# Mutating a nanobody against a lumazine-binding protein

The target is a lumazine-binding protein from *Stappia indica*, possibly just one domain of it.

Target sequence: MSAQLQESYRQVAAAAEAYAIAFHQGDTDELGRLFLPDCKLQFVEDGALRCFAASDWIDLVGSRASAAEQGHAPDFRLASLELAGPDCAAVTIEMTSPPNRFRDVLHLLRIDGTWRIVAKAFHRDLAG

Starting nanobody, numbered sequentially along the chain: QVQLQESGGGLVQAGGSLKLSCTASGLTSSIQGLGWFRQIARKKREFVASIWIADGEINYLDSVKGRFIISRDDAKNTLYLQMNSLKPEDTAVYYCAALAEERSGNVVYFLIYWGQGTQVTVSS

Predicted starting complex, target first:
């Protein structure tokens, strides 16, 4: 693996972990730095596609108690990471934010030297 | 289409109180939550308070807990924010917000509707 590929891998993993930590904490400033504001977050529920713009979703996150405020420890893992070149990546991340368990598929692009989340699709279950 | 109109802003001395109102019309969408946000000059808009329709959950920004009270009057389609013990740092434009579900074909969009804002100025 070239030094450039190793560095890209580390940067994408760090961005995905920063996302999971920011979501756990309800850190809307950090979420706003990680996501493109108009990118789409999508999931299927009750037989329908459901869709947020990231900016609206971030405001929603900030308007409810975070998992950290509820006293939960962070609980996530990166399930997969694939580089599609020096500026494109896909990450699957599993997170528990009680009462929910999430499996997120993130697409990231490197824009002006910074990895940004440009799309999220996800699946949500009850965690027990 | 949801339309929101704030009122009740103004100038108040530190330690004073003010009550904001937000009247909703065009309620053809399923409203999931209602809230207040504020924008201090040259800063990002920040969350202040929310009330969620399905479970009745109420949340506050930590710095306003115990001073601000969100409430609603369903008969008047009106959301309120009672602001007590006001401080100069509460000076901001206050916005009413509604989270709606809107269906278009097979897609459900979650959209936040915003009022035009009302200025609150707290003098020292």
């Amino acid at each position: 693996m070239s030094a450039q590929l190793q560095e890209s891998y580390r940067q994408v993993a760090a961005a995905a972990e920063a996302y999971a930590i920011a979501f756990h904490q309800g850190d809307t400033d950090e979420l706003g730095r990680l996501f493109l504001p108009d990118c789409k977050l999508q999931f299927v529920e009750d037989g329908a596609l459901r869709c947020f713009a990231a900016s609206d979703w971030i405001d929603l996150v900030g308007s409810r108690a975070s998992a950290a405020e509820q006293g939960h420890a962070p609980d996530f893992r990166l399930a997969s990471l694939e580089l599609a070149g020096p500026d494109c990546a896909a990450v699957t991340i599993e997170m528990t934010s009680p009462p929910n368990r999430f499996r997120d598929v993130l697409h990231l692009l490197r824009i002006d030297g910074t990895w940004r989340i440009v799309a999220k699709a996800f699946h949500r279950d009850l965690a027990g | 289409q949801v339309q929101l109109q704030e009122s009740g802003g103004g100038l108040v001395q530190a330690g004073g109180s003010l009550k904001l109102s937000c009247t909703a019309s065009g309620l053809t969408s399923s409203i999931q939550g209602l809230g207040w946000f504020r924008q201090i000059a040259r800063k990002k808009r920040e969350f202040v308070a929310s009330i969620w329709i399905a479970d009745g959950e109420i949340n506050y920004l930590d710095s306003v807990k115990g001073r601000f009270i969100i409430s609603r009057d369903d008969a008047k389609n009106t959301l309120y924010l009672q602001m007590n013990s006001l401080k100069p740092e509460d000076t901001a434009v206050y916005y009413c917000a509604a989270l709606a579900e809107e269906r278009s074909g097979n897609v459900v969009y979650f959209l936040i509707y915003w009022g035009q804002g009302t200025q609150v100025t707290v003098s020292s």

Every structure and binding effect here comes from computation, not experiment.

## 1. F110->P

According to the structural model, F110->P sharply decreases binding. In the starting design, our first template, F110 of CDR3 rests against the target's F43, R50 and F52 and makes a backbone hydrogen bond with its C51. With proline, the model cannot place the nanobody reliably. Proline has neither an aromatic ring nor a backbone NH, so it may undermine both the packing and the pairing with the target's strand.

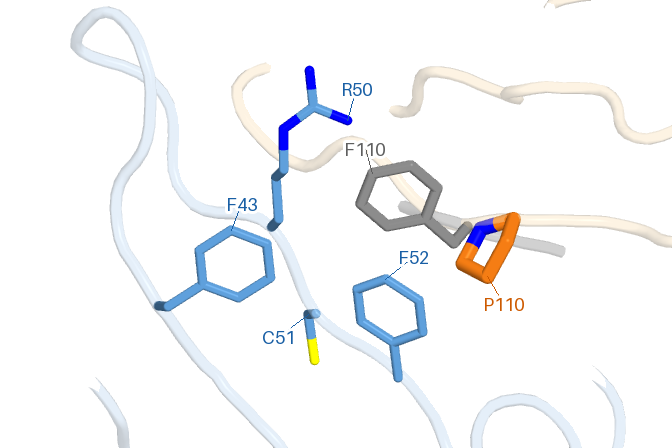
F110->P beside the target's F43, R50, C51 and F52, with the old side chain in gray, the new one in orange and target residues in blue. These views use one predicted model apiece and draw its polar contacts as dashes; a bond that most other predictions lack is treated as absent in the text.

## 2. N59->Y

With N59->Y, predicted binding improves. The CDR2 asparagine hydrogen-bonds to the backbone of the target's S63 and A65 and touches S63 and R64. Tyrosine instead hydrogen-bonds to R64 and lies against R64 and A65, while the binder's L99 gains contact with the target's L60. A broad ring with a polar tip plausibly suits this loop better. This variant becomes the template.

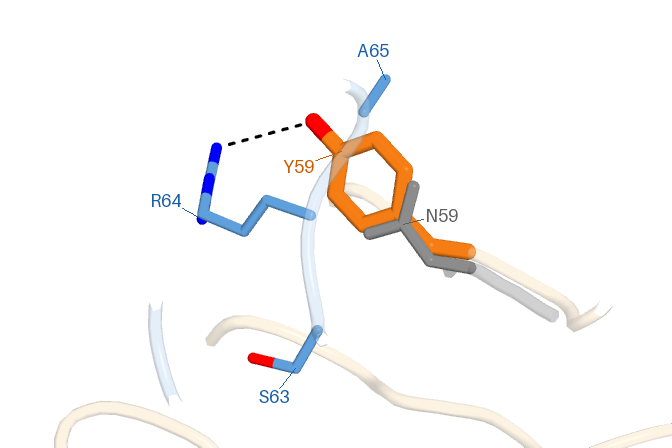
N59->Y with the target's S63, R64 and A65.

## 3. F110->G

Relative to the new template, F110->G is predicted to bind far worse. Glycine keeps the backbone hydrogen bond to the target's C51 but gives up the packing against F43, R50 and F52. Elsewhere, the salt bridge from the binder's K44 to the target's D29 disappears. Backbone pairing alone seems insufficient here.

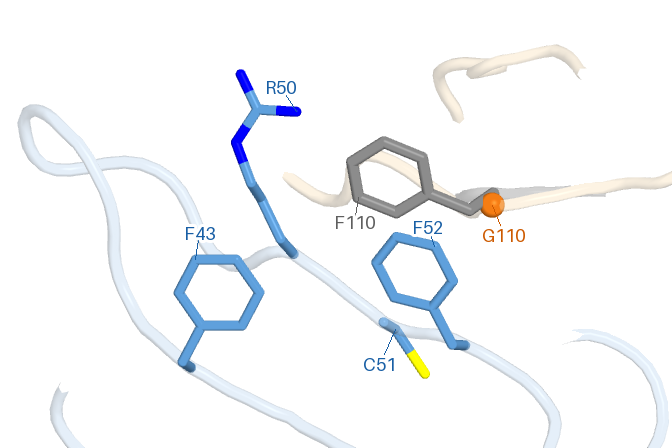
F110->G with the target's F43, R50, C51 and F52.

## 4. F110->E

The F110->E variant, modelled with the target, looks like a much weaker binder. Glutamate keeps the backbone bond, touches the target's C51 and F52, and forms a salt bridge with R50, but it loses F43. The charge pair is apparently a poor trade for a ring among aromatic neighbors, and F110 stays.

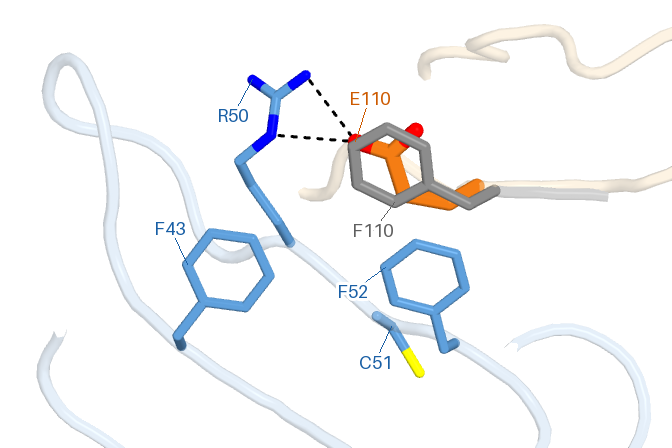
F110->E with the target's F43, R50, C51 and F52.

## 5. N106->L

N106->L brings a predicted loss of affinity. This CDR3 asparagine only grazes the target's A48 and L49, and leucine just brushes L49. The binder's nearby V108 also loses contact with the target's R50. Such marginal contacts explain little, though leucine may be less comfortable in this part of the loop.

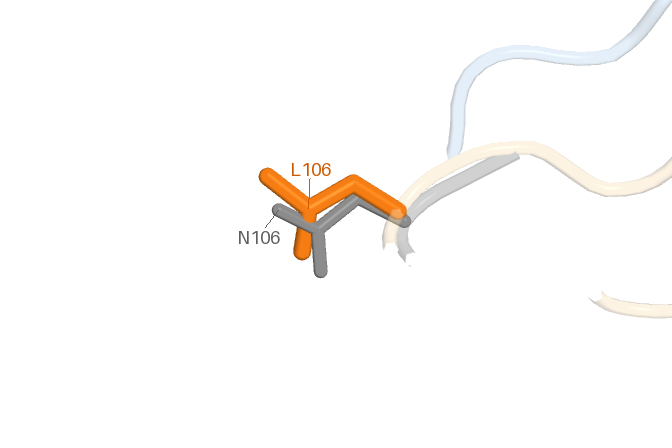
N106->L, with no target residue close enough to be drawn.

## 6. W52->E

In the model, W52->E greatly decreases binding. The CDR2 tryptophan lies against the target's L60 and R64 and hydrogen-bonds to the S63 backbone. Glutamate replaces all of that with a salt bridge to R64, while the binder's D55 loses its own bridge to R64 and its S50 lets go of S63. The site likely needs nonpolar surface more than another acid.

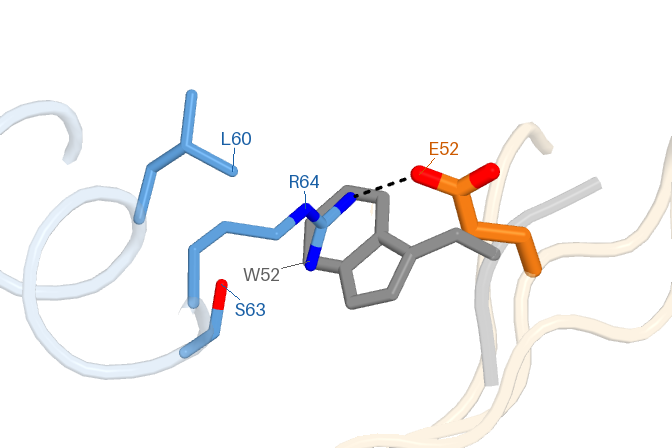
W52->E with the target's L60, S63 and R64.

## 7. S50->I

With S50->I, computed binding weakens dramatically. The small CDR2 serine hydrogen-bonds to the backbone of the target's S63, whereas isoleucine finds no lasting contact. The nanobody shifts, and its W52, D55 and L99 lose interactions with the target's S63, R64 and L60, respectively. A branched side chain with no hydroxyl probably fits badly here.

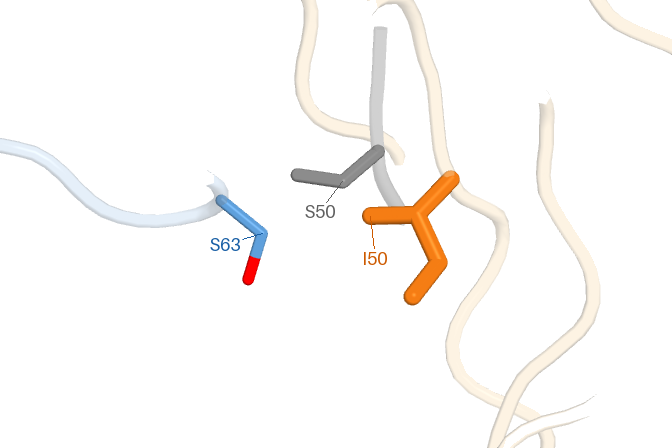
S50->I with the target's S63.

## 8. Y109->L

Compared with the template, Y109->L is expected to bind worse. Both side chains at this CDR3 position touch the target's C51, but the binder's L99 loses contact with the target's L60. Tyrosine may help shape CDR3 in a way that leucine cannot.

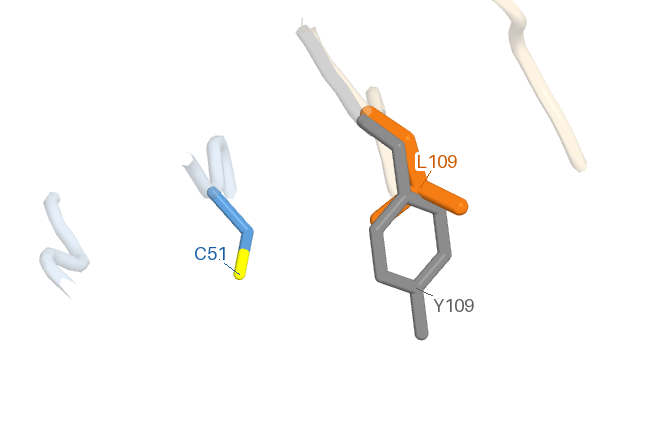
Y109->L with the target's C51.

## 9. Y109->F

Modelled in the complex, Y109->F also appears to be a weaker binder. Again the contact with the target's C51 survives, and the binder's L99 parts from the target's L60. Since the ring is retained, the hydroxyl seems to matter, although no contact with the target shows why.

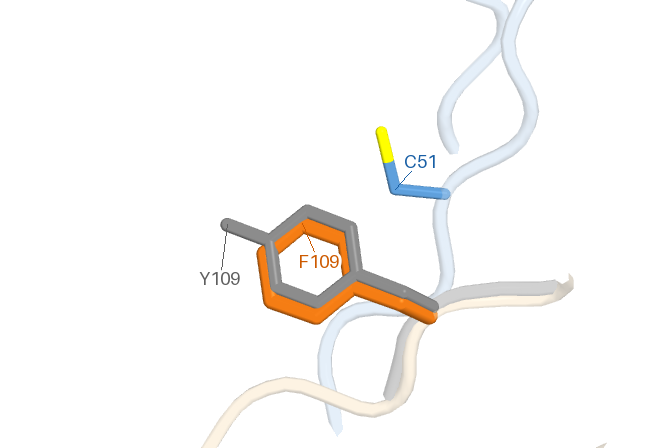
Y109->F with the target's C51.

## 10. E57->D

E57->D leaves predicted affinity about the same. In the template, this CDR2 glutamate hardly reaches the target's R64, while aspartate forms a salt bridge with it. The bridge brings no clear benefit, perhaps because water competes for both charges. The template keeps E57.

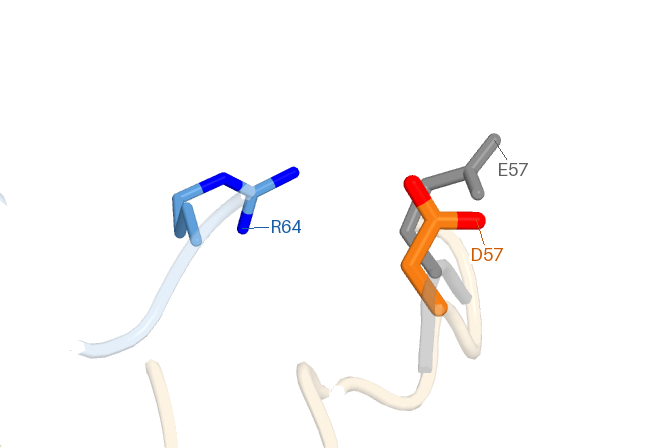
E57->D with the target's R64.

## 11. V108->L

According to the model, V108->L decreases binding. Valine in CDR3 makes backbone hydrogen bonds with the target's L49 and C51 and leans against R50. Leucine keeps these and adds A48, so its contacts don't account for the loss. One possibility is that valine, branched close to the backbone, better supports a strand shape.

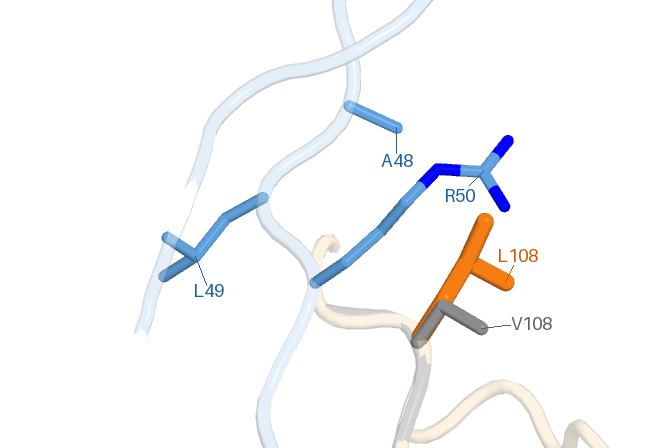
V108->L with the target's A48, L49 and R50.

## 12. L111->F

With L111->F, predicted binding weakens substantially. Either side chain at this CDR3 position only skims the target's D56, but in the variant the binder's F110 loses contact with the target's F43. The bulkier ring may unsettle its neighbor.

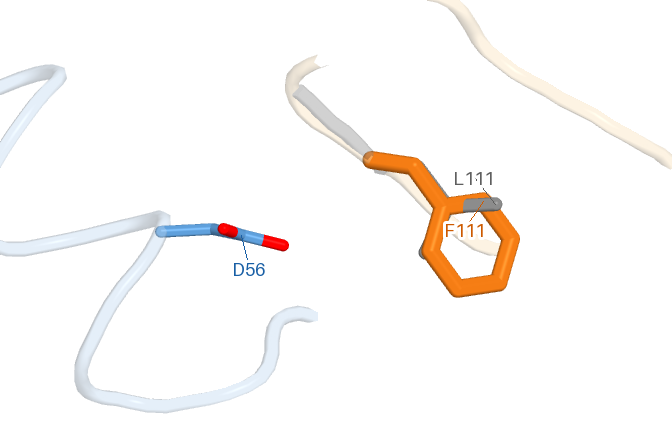
L111->F with the target's D56.

## 13. Y59->R

Against the template, Y59->R is predicted to bind much worse. Arginine still lies along the target's R64 and A65, but it lacks tyrosine's hydrogen bond to R64 and puts a positive charge beside another, which is likely unfavorable. The binder's W52 also loses its hydrogen bond to the target's S63, and its F110 leaves F43.

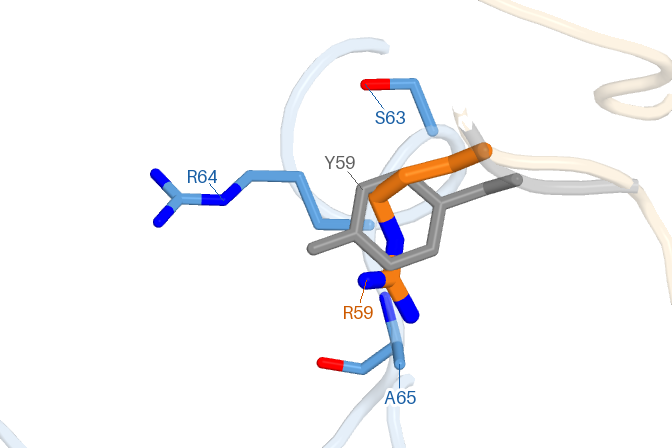
Y59->R with the target's S63, R64 and A65.

## 14. W52->F

The modelled W52->F variant is seemingly a stronger binder. Phenylalanine keeps the packing against the target's L60 and R64, though it cannot hydrogen-bond to S63. Meanwhile, the binder's Y59 gains contact with the target's S63 and E69, including a hydrogen bond to E69. The smaller ring may preserve the nonpolar contact that glutamate lost while letting Y59 settle in. This variant becomes the template.

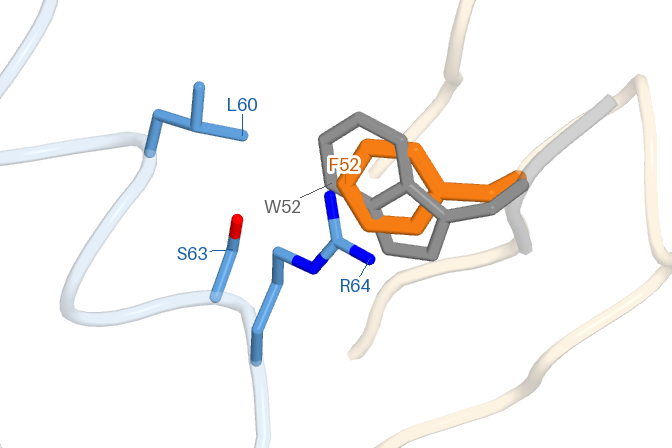
W52->F with the target's L60, S63 and R64.

## 15. L99->R

L99->R gives a large predicted loss of affinity. The CDR3 leucine sits against the target's L60, and with arginine the model finds no dependable binding arrangement. A long, charged side chain probably suits this greasy spot poorly, so L99 stays.

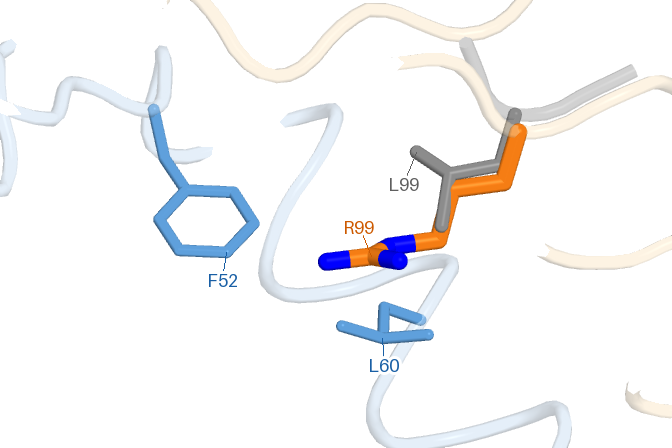
L99->R with the target's F52 and L60.

## What the predictions favor

The best design is N59->Y/W52->F. It is predicted to bind far better than the start, with a confidently modelled interface.

Final sequence: QVQLQESGGGLVQAGGSLKLSCTASGLTSSIQGLGWFRQIARKKREFVASIFIADGEIYYLDSVKGRFIISRDDAKNTLYLQMNSLKPEDTAVYYCAALAEERSGNVVYFLIYWGQGTQVTVSS

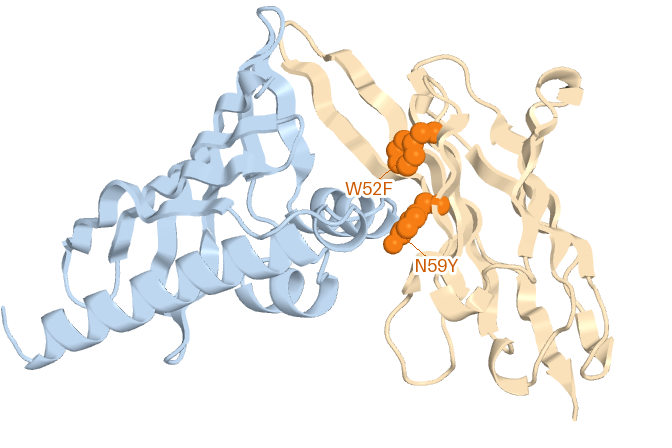
The final complex, with the target in pale blue, the binder in pale orange and the side chains changed from the start as orange spheres.

Along the target's L49 to F52 strand, the predictions favor backbone pairing through the binder's V108 and F110, with the F110 ring against the target's F43, R50 and F52. Nearby, they prefer the original N106, V108, Y109 and L111 to every replacement tried, even where direct contact is slight.

Around the target's L60 to E69, they favor a binder with nonpolar L99 and F52 against L60, a small S50 bonding to the S63 backbone, and a Y59 that covers the loop and hydrogen-bonds to E69. Either acid serves at binder position 57.

They argue against removing the ring at binder position 110, adding bulk at 50, 108 or 111, and placing arginine at 59 or 99. Above all, avoid trading aromatic packing for a salt bridge: at both 52 and 110, the bridge forms and predicted binding still falls sharply.